# A minibinder for a Maribacter Rrf2-family regulator

The target, a BadM/Rrf2-family transcriptional regulator from Maribacter: MEMLSNASKYAINAVLFLALDAHKDRKIGVKEIAAGIDVPVAFLAKLLQNLSRKGVVSSTKGPNGGFYLTEENRLQKLLVVIDHIDGLSKLKECVLGLSSCNSEKPCPMHTLVQPLRKKFLYELSNNSISAFAEKVQKGETFLNY

The starting binder, 70 residues long: DDDWEEFLKNNDELREFFDSDEFDEALRNGNPREMEELYREALEAAGLDLGDDEELLDDVIEAAFDYFFR

Modelled complex:
């Protein structure tokens, strides 16, 4: 059972890493990010390219270039990052895979799973990249790779 | 690292391949080894001898994205 794809997991890790360490005055290249979050360069490079094209992260080309987050990037909700990678349909699917499962005709697991999903989606839609990063900066949560 | 610009300039067709549907699919599959093999295949076909040198592969990938993309 998988709430997030591997691509979304890597995307969240990369975005939070950049939120902690990268700004327009301190851009970070793909090799340094990859080492920091323990993700192969090949995968991360393509992932960051896609995130940049969708406006999730910012980048500058050239020898003094790299990836970073603007203040506007940092204010994006974490759910937006997931949506750009996976879309939201995976987070709404029946846990048993039944296409007709909903609140009117629930599967046996629906009443257990749906409240957990609603809380997960609520937190992701109401908390920005910067909000999650601030908790890490304060030592309240951790990115231990 | 800085010398990769001449290699990439002489192999501009790599730009289109690195931005192809195969790479998007590998990303969606979430398998870093699939992605690495796509880069390796393309670079070796273009004449680069990567062998087992993972640092060289990483350097070339970073240079390619700096040169072709952002």

The site centers on a target helix carrying V41, A42, F43, A45, K46, L47, Q49 and N50, with Y10, K31, R53 and the K61 loop around it. The binder meets the nonpolar surface with side chains from helices 3, 4 and 5, and pairs acidic residues with K31, K46 and R53. Every structure here, and every gain, loss or tie, is a computational estimate rather than a measurement.

## The surface around target A42 and F43

The F17L/M35F variant is predicted to leave affinity about where it is. Binder position 17, in helix 2, stays off the target with either residue. In helix 4, F35 covers target A42, F43 and K46 just as methionine does, so either hydrophobic side chain seems to fit. The starting design remains the running best.

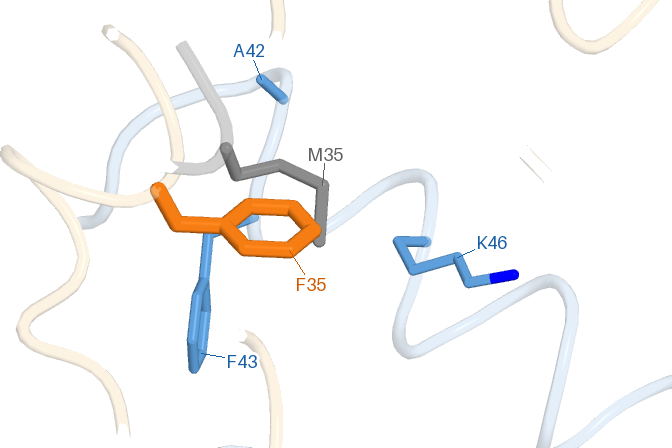
M35F beside target A42, F43 and K46, with the old side chain gray, the new one orange and target residues blue. The close-ups each come from a single predicted structure, whose polar contacts are dashed; the text counts only contacts that most of the models share.

Next is E36R, and predicted binding worsens sharply. The binder's E36, in helix 4, only grazes target A42, yet with arginine the complex cannot be modelled reliably. A longer, positive side chain may suit this lysine-bearing site poorly, though the contacts alone don't explain the drop.

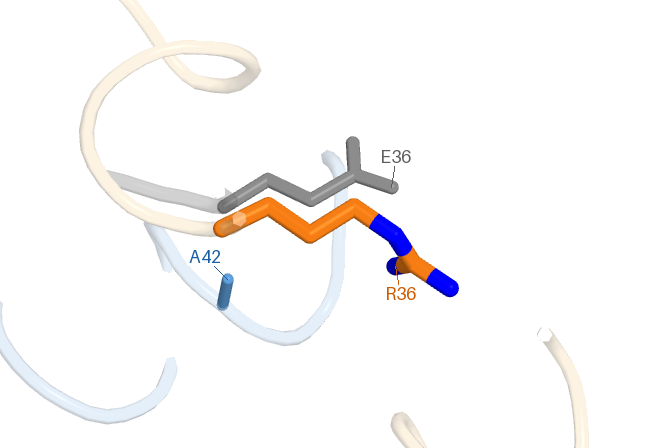
E36R beside target A42.

For G30A, the predicted call is much weaker binding. This glycine sits in the binder loop between helices 3 and 4, brushing target N6, Y10 and F43. Alanine leaves no dependable binding mode. The turn may need backbone angles that favor glycine, or lack room for even a methyl group.

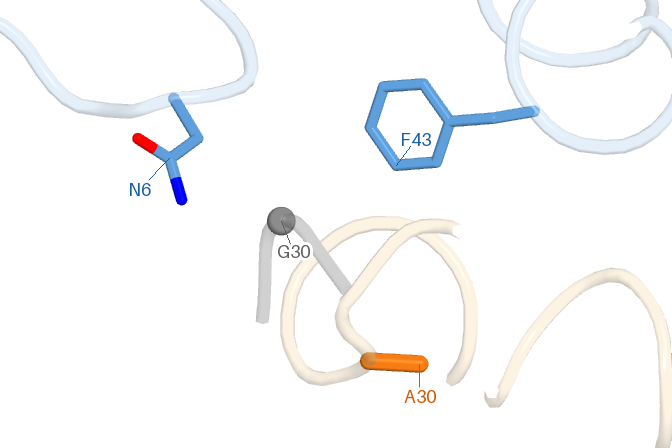
G30A near target N6 and F43, with the variant laid onto the earlier design's pose.

The verdict on L27A/F69Y is a severely impaired binder, by prediction. The binder's L27, in helix 3, nestles among target F43, K46, L47 and N50, while F69 in helix 5 rests against Q49. With both replaced, the binder's placement becomes uncertain. Losing leucine's hydrophobic bulk is a plausible cause, but this pair cannot separate it from the added hydroxyl at 69.

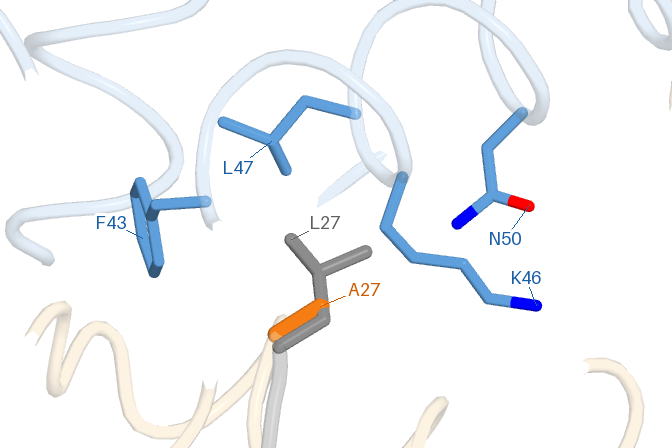
L27A among target F43, K46, L47 and N50.

Grafting L57F onto the running best improves its predicted grip. The binder's L57, in helix 5, makes no lasting contact with the target, whereas phenylalanine reaches A42. Alanine's small side chain leaves a nonpolar surface that a larger ring can presumably cover. L57F is carried forward.

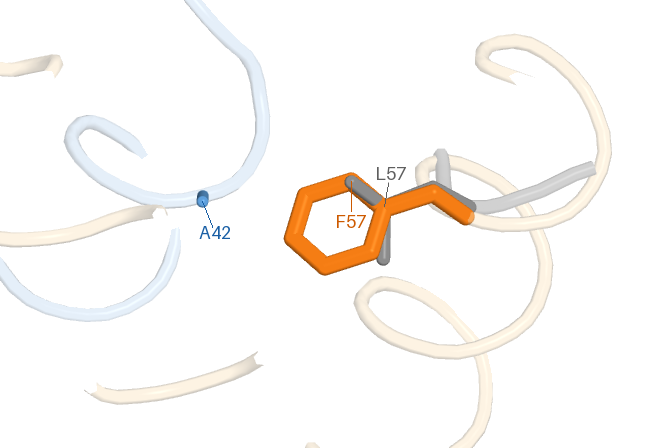
L57F beside target A42.

## Binder helices 3 and 4 against the target

Swapped into the running best, R28K does little to predicted binding. The binder's R28, in helix 3, skims target A7 and I85, and lysine skims only I85. The charge is preserved and the contact is marginal either way, which probably explains the tie. R28 stays.

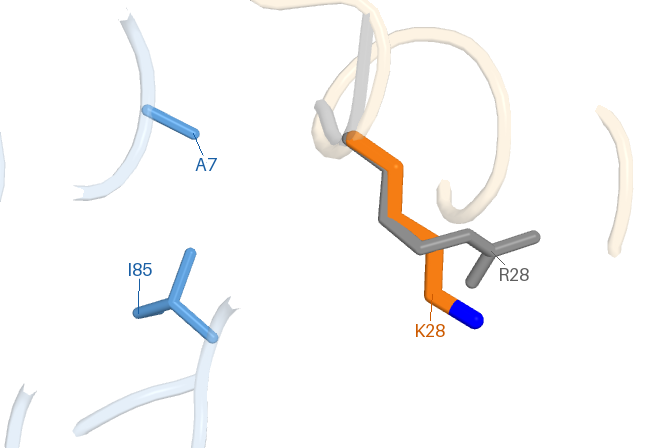
R28K near target A7 and I85.

The E36N replacement largely spares computed affinity. Asparagine lightly touches target P40 as well as A42, while the binder's D58 loses contact with K31 and its I61 with V41. Position 36 apparently needs no negative charge, but nothing is gained and E36 is kept.

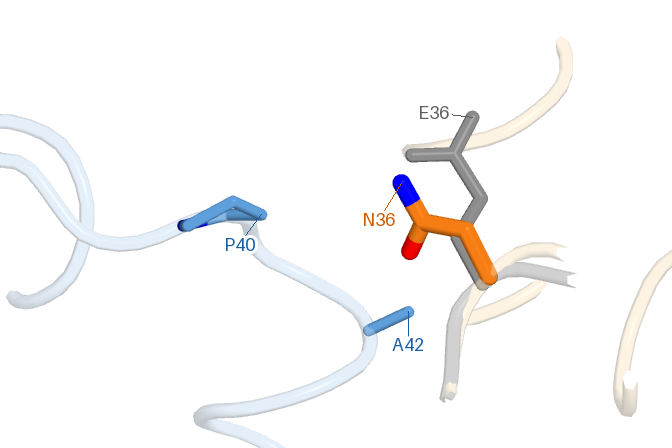
E36N beside target P40 and A42.

With L27R, predicted binding falls steeply. In the running best, leucine lies against target F43, L47 and N50, and with arginine there is no trustworthy model of the complex. Burying a charge in this largely nonpolar spot is probably costly. As with the alanine-containing variant, the result suggests a need for a sizeable hydrophobic residue.

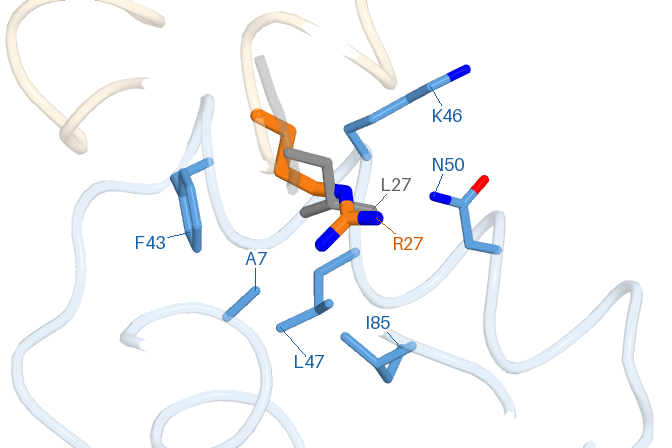
L27R with target A7, F43, K46, L47, N50 and I85.

For E36L, the prediction is greatly reduced binding. Leucine sits more firmly against target A42 than glutamate does, and the D58 and I61 contacts lost with asparagine go here too. Since asparagine is tolerated, those losses don't explain the result. Of the residues tried at binder position 36, only the acidic and the small polar one fare well.

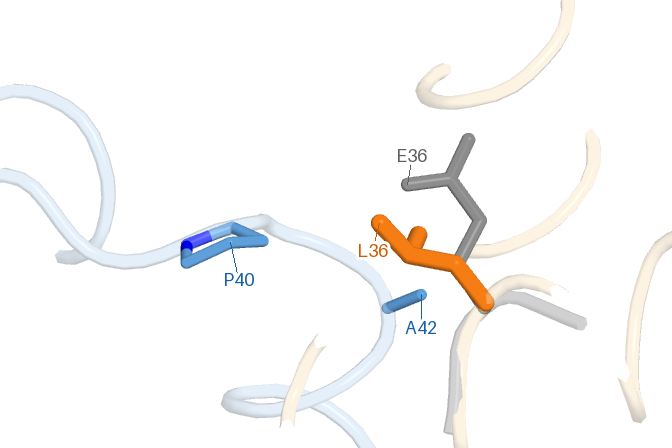
E36L beside target P40 and A42.

## The edge at target K31, V41 and A42

The I61V variant comes out as a poorer predicted binder. In binder helix 5, isoleucine leans on target V41, while the shorter valine meets A42 instead. The binder's D66 gains a hydrogen bond to the backbone of target G62, which seemingly does not make up for the lost hydrophobic reach. I61 stays.

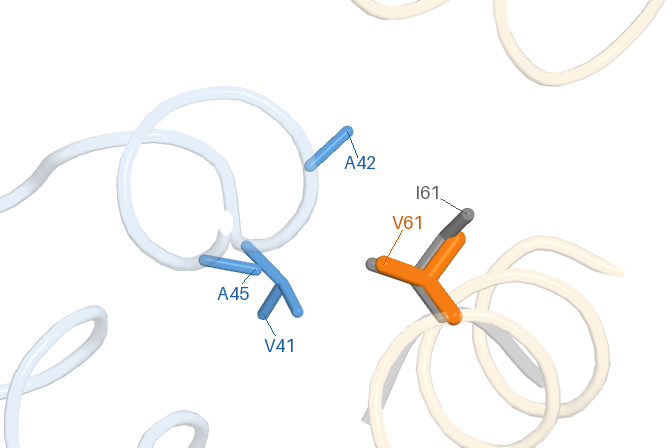
I61V with target V41, A42 and A45.

Putting Y39H into the running best tightens its modelled grip. Tyrosine in binder helix 4 lies against target A42, whereas histidine only brushes it, and the binder's D58 loses its K31 contact. The contacts don't account for the gain, though a smaller ring might ease crowding. Y39H joins L57F in the running best.

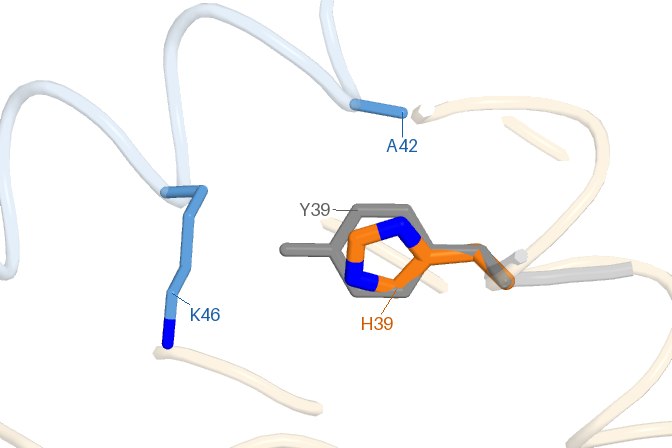
Y39H near target A42 and K46.

Introduced together, D58G/E62S badly impair predicted binding. In binder helix 5, D58 touches target V41, and E62 lies along V30 and K31 while hydrogen-bonding to the K31 backbone. Glycine and serine keep only glancing contacts. The binder's F57 picks up V41, but its I61 leaves A42. Shorter side chains, lost negative charge near K31 and a helix-weakening glycine could all contribute, and neither replacement is tested alone.

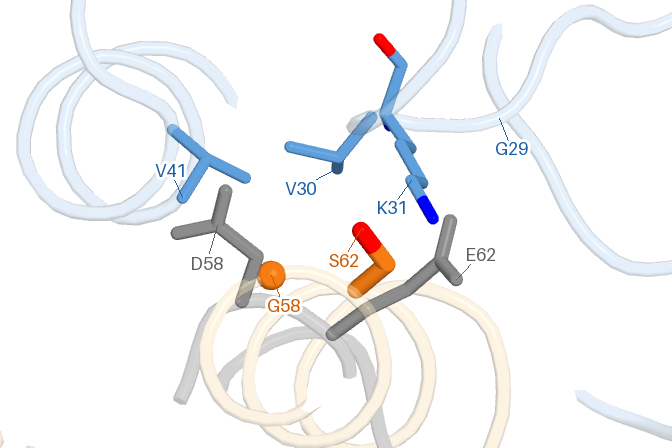
D58G and E62S with target G29, V30, K31 and V41.

## From target Y10 across to K46

The E5R/F65H variant boosts predicted affinity. Binder position 5, in helix 1, stays clear of the target before and after. In helix 5, F65 touches target A45, K46 and Q49, and histidine keeps A45 and K46. The binder's D66 gains contact with K61 as its E62 eases off V30. A smaller, polar ring may suit this partly polar surface, but the credit cannot be assigned to either replacement. Both are carried forward.

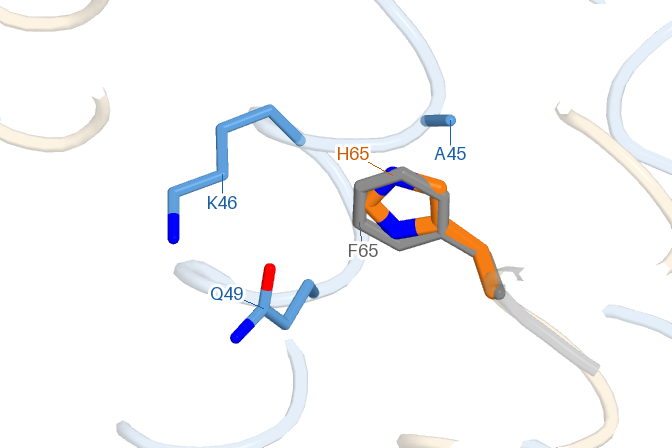
F65H beside target A45, K46 and Q49.

In the case of P32L, predicted binding holds. At the start of binder helix 4, leucine covers the same target residues as proline, namely Y10, P40 and F43, although the binder's I61 slips off A42. The patch seems to accept either nonpolar side chain. P32 is retained.

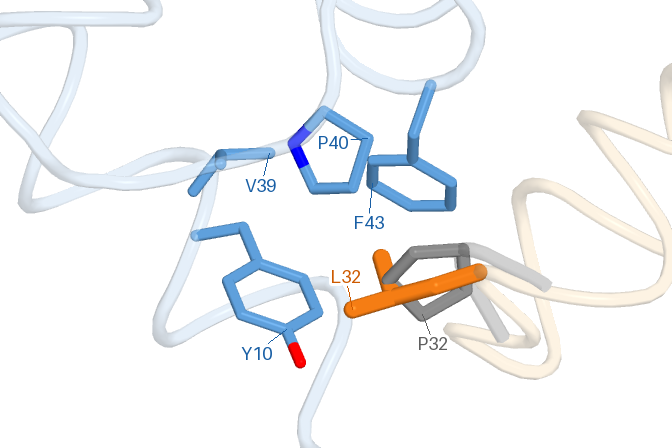
P32L with target Y10, V39, P40 and F43.

The computed call on G30V is a large loss of binding. The binder's glycine lies close to target N6, A7, Y10 and F43, while valine just grazes F43. The interface rearranges: the binder's D24 gains a salt bridge to R53, but D19 loses its bridge to K46, I61 leaves V41 and E62 loses its hydrogen bond to the K31 backbone. Taken with alanine, this suggests that the loop has little tolerance for a side chain here.

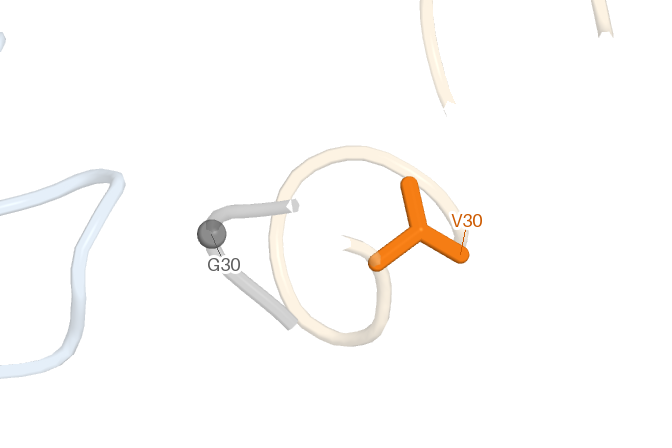
G30V, with the old binder laid onto the new pose and no target residue close enough to draw.

The F23L variant is modelled as a weaker binder. Both residues in binder helix 3 touch target K46, but the polar network nearby suffers. The binder's F18 loses a backbone hydrogen bond to K46, and D19 loses its links to K46 and Q49. New contacts from M35 to A42 and F69 to K61 appear not to compensate. The aromatic ring may help hold the lysine in position, and F23 stays.

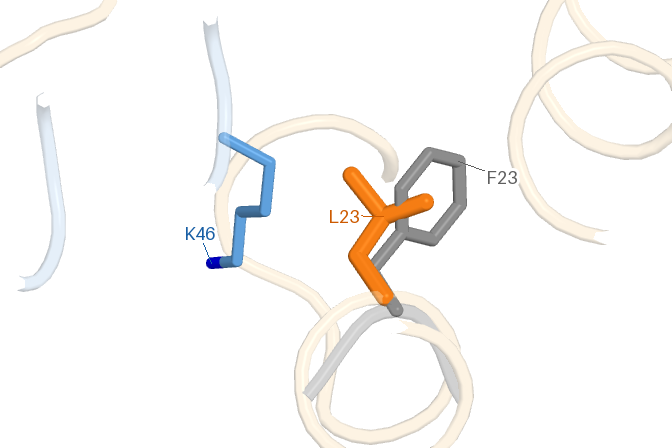
F23L beside target K46.

## The target's K61 loop and the periphery

Adding F57G/D66E to the running best greatly loosens its predicted grip. Glycine gives up the contact that binder F57 makes with target A42. The binder's D66 touches K61 and hydrogen-bonds to the G62 backbone, whereas the longer glutamate only skirts them. Hydrogen bonds from binder Y67 to K61 and D19 to Q49 also vanish. Losing the ring fits the earlier benefit of L57F, but either replacement could contribute.

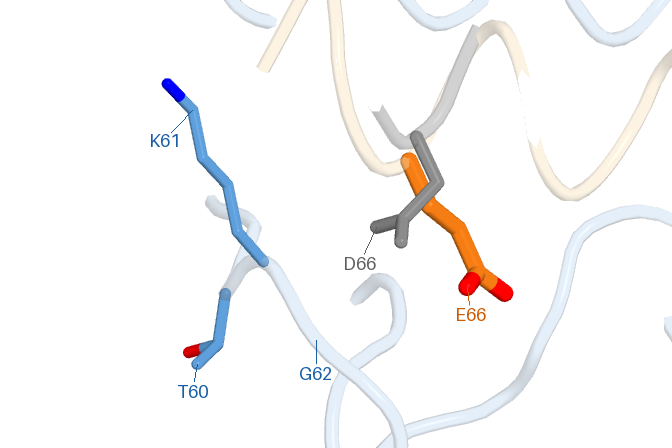
D66E near target T60, K61 and G62.

Swapped in, D12P leaves predicted binding essentially unchanged. Position 12, in binder helix 2, is away from the target with either residue, and the distant R70 gains a contact with target T60. Proline often disrupts helices, but this position appears to accommodate it. D12 is kept.

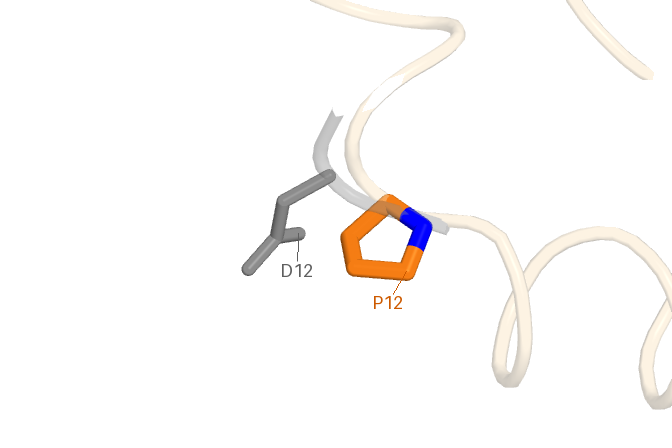
D12P, with no target residue close enough to draw.

## What this target wants

The best design overall carries E5R/Y39H/L57F/F65H, and is predicted to bind far better than the start, with a confidently modelled interface.

Its sequence: DDDWREFLKNNDELREFFDSDEFDEALRNGNPREMEELHREALEAAGLDLGDDEELFDDVIEAAHDYFFR

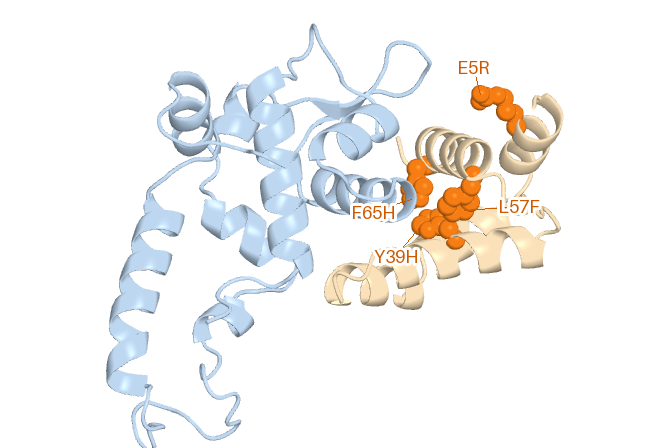
The final complex, with the target pale blue, the binder pale orange and side chains that differ from the start as orange spheres.

The predictions favor hydrophobic cover along the target's central helix: binder L27 against F43 and L47, F23 against K46, F57 against A42 and I61 against V41. Proline or leucine serves at binder position 32, and methionine or phenylalanine appears acceptable at 35. Histidine is favored over tyrosine at 39, and features at 65, where its benefit is inseparable from E5R.

Around that core, the best model sets acidic binder residues against the target's positive ones: D19 with K46 and R53, D24 with K46, D59 and E62 with K31, and D66 with the K61 loop. These roles rest on modelled contacts, since none of these residues is replaced alone.

The predictions also favor keeping glycine at binder position 30, and glutamate or asparagine at 36. They argue against arginine at 27, arginine or leucine at 36, smaller side chains at 23 and 61, and the pairs L27A/F69Y, D58G/E62S and F57G/D66E.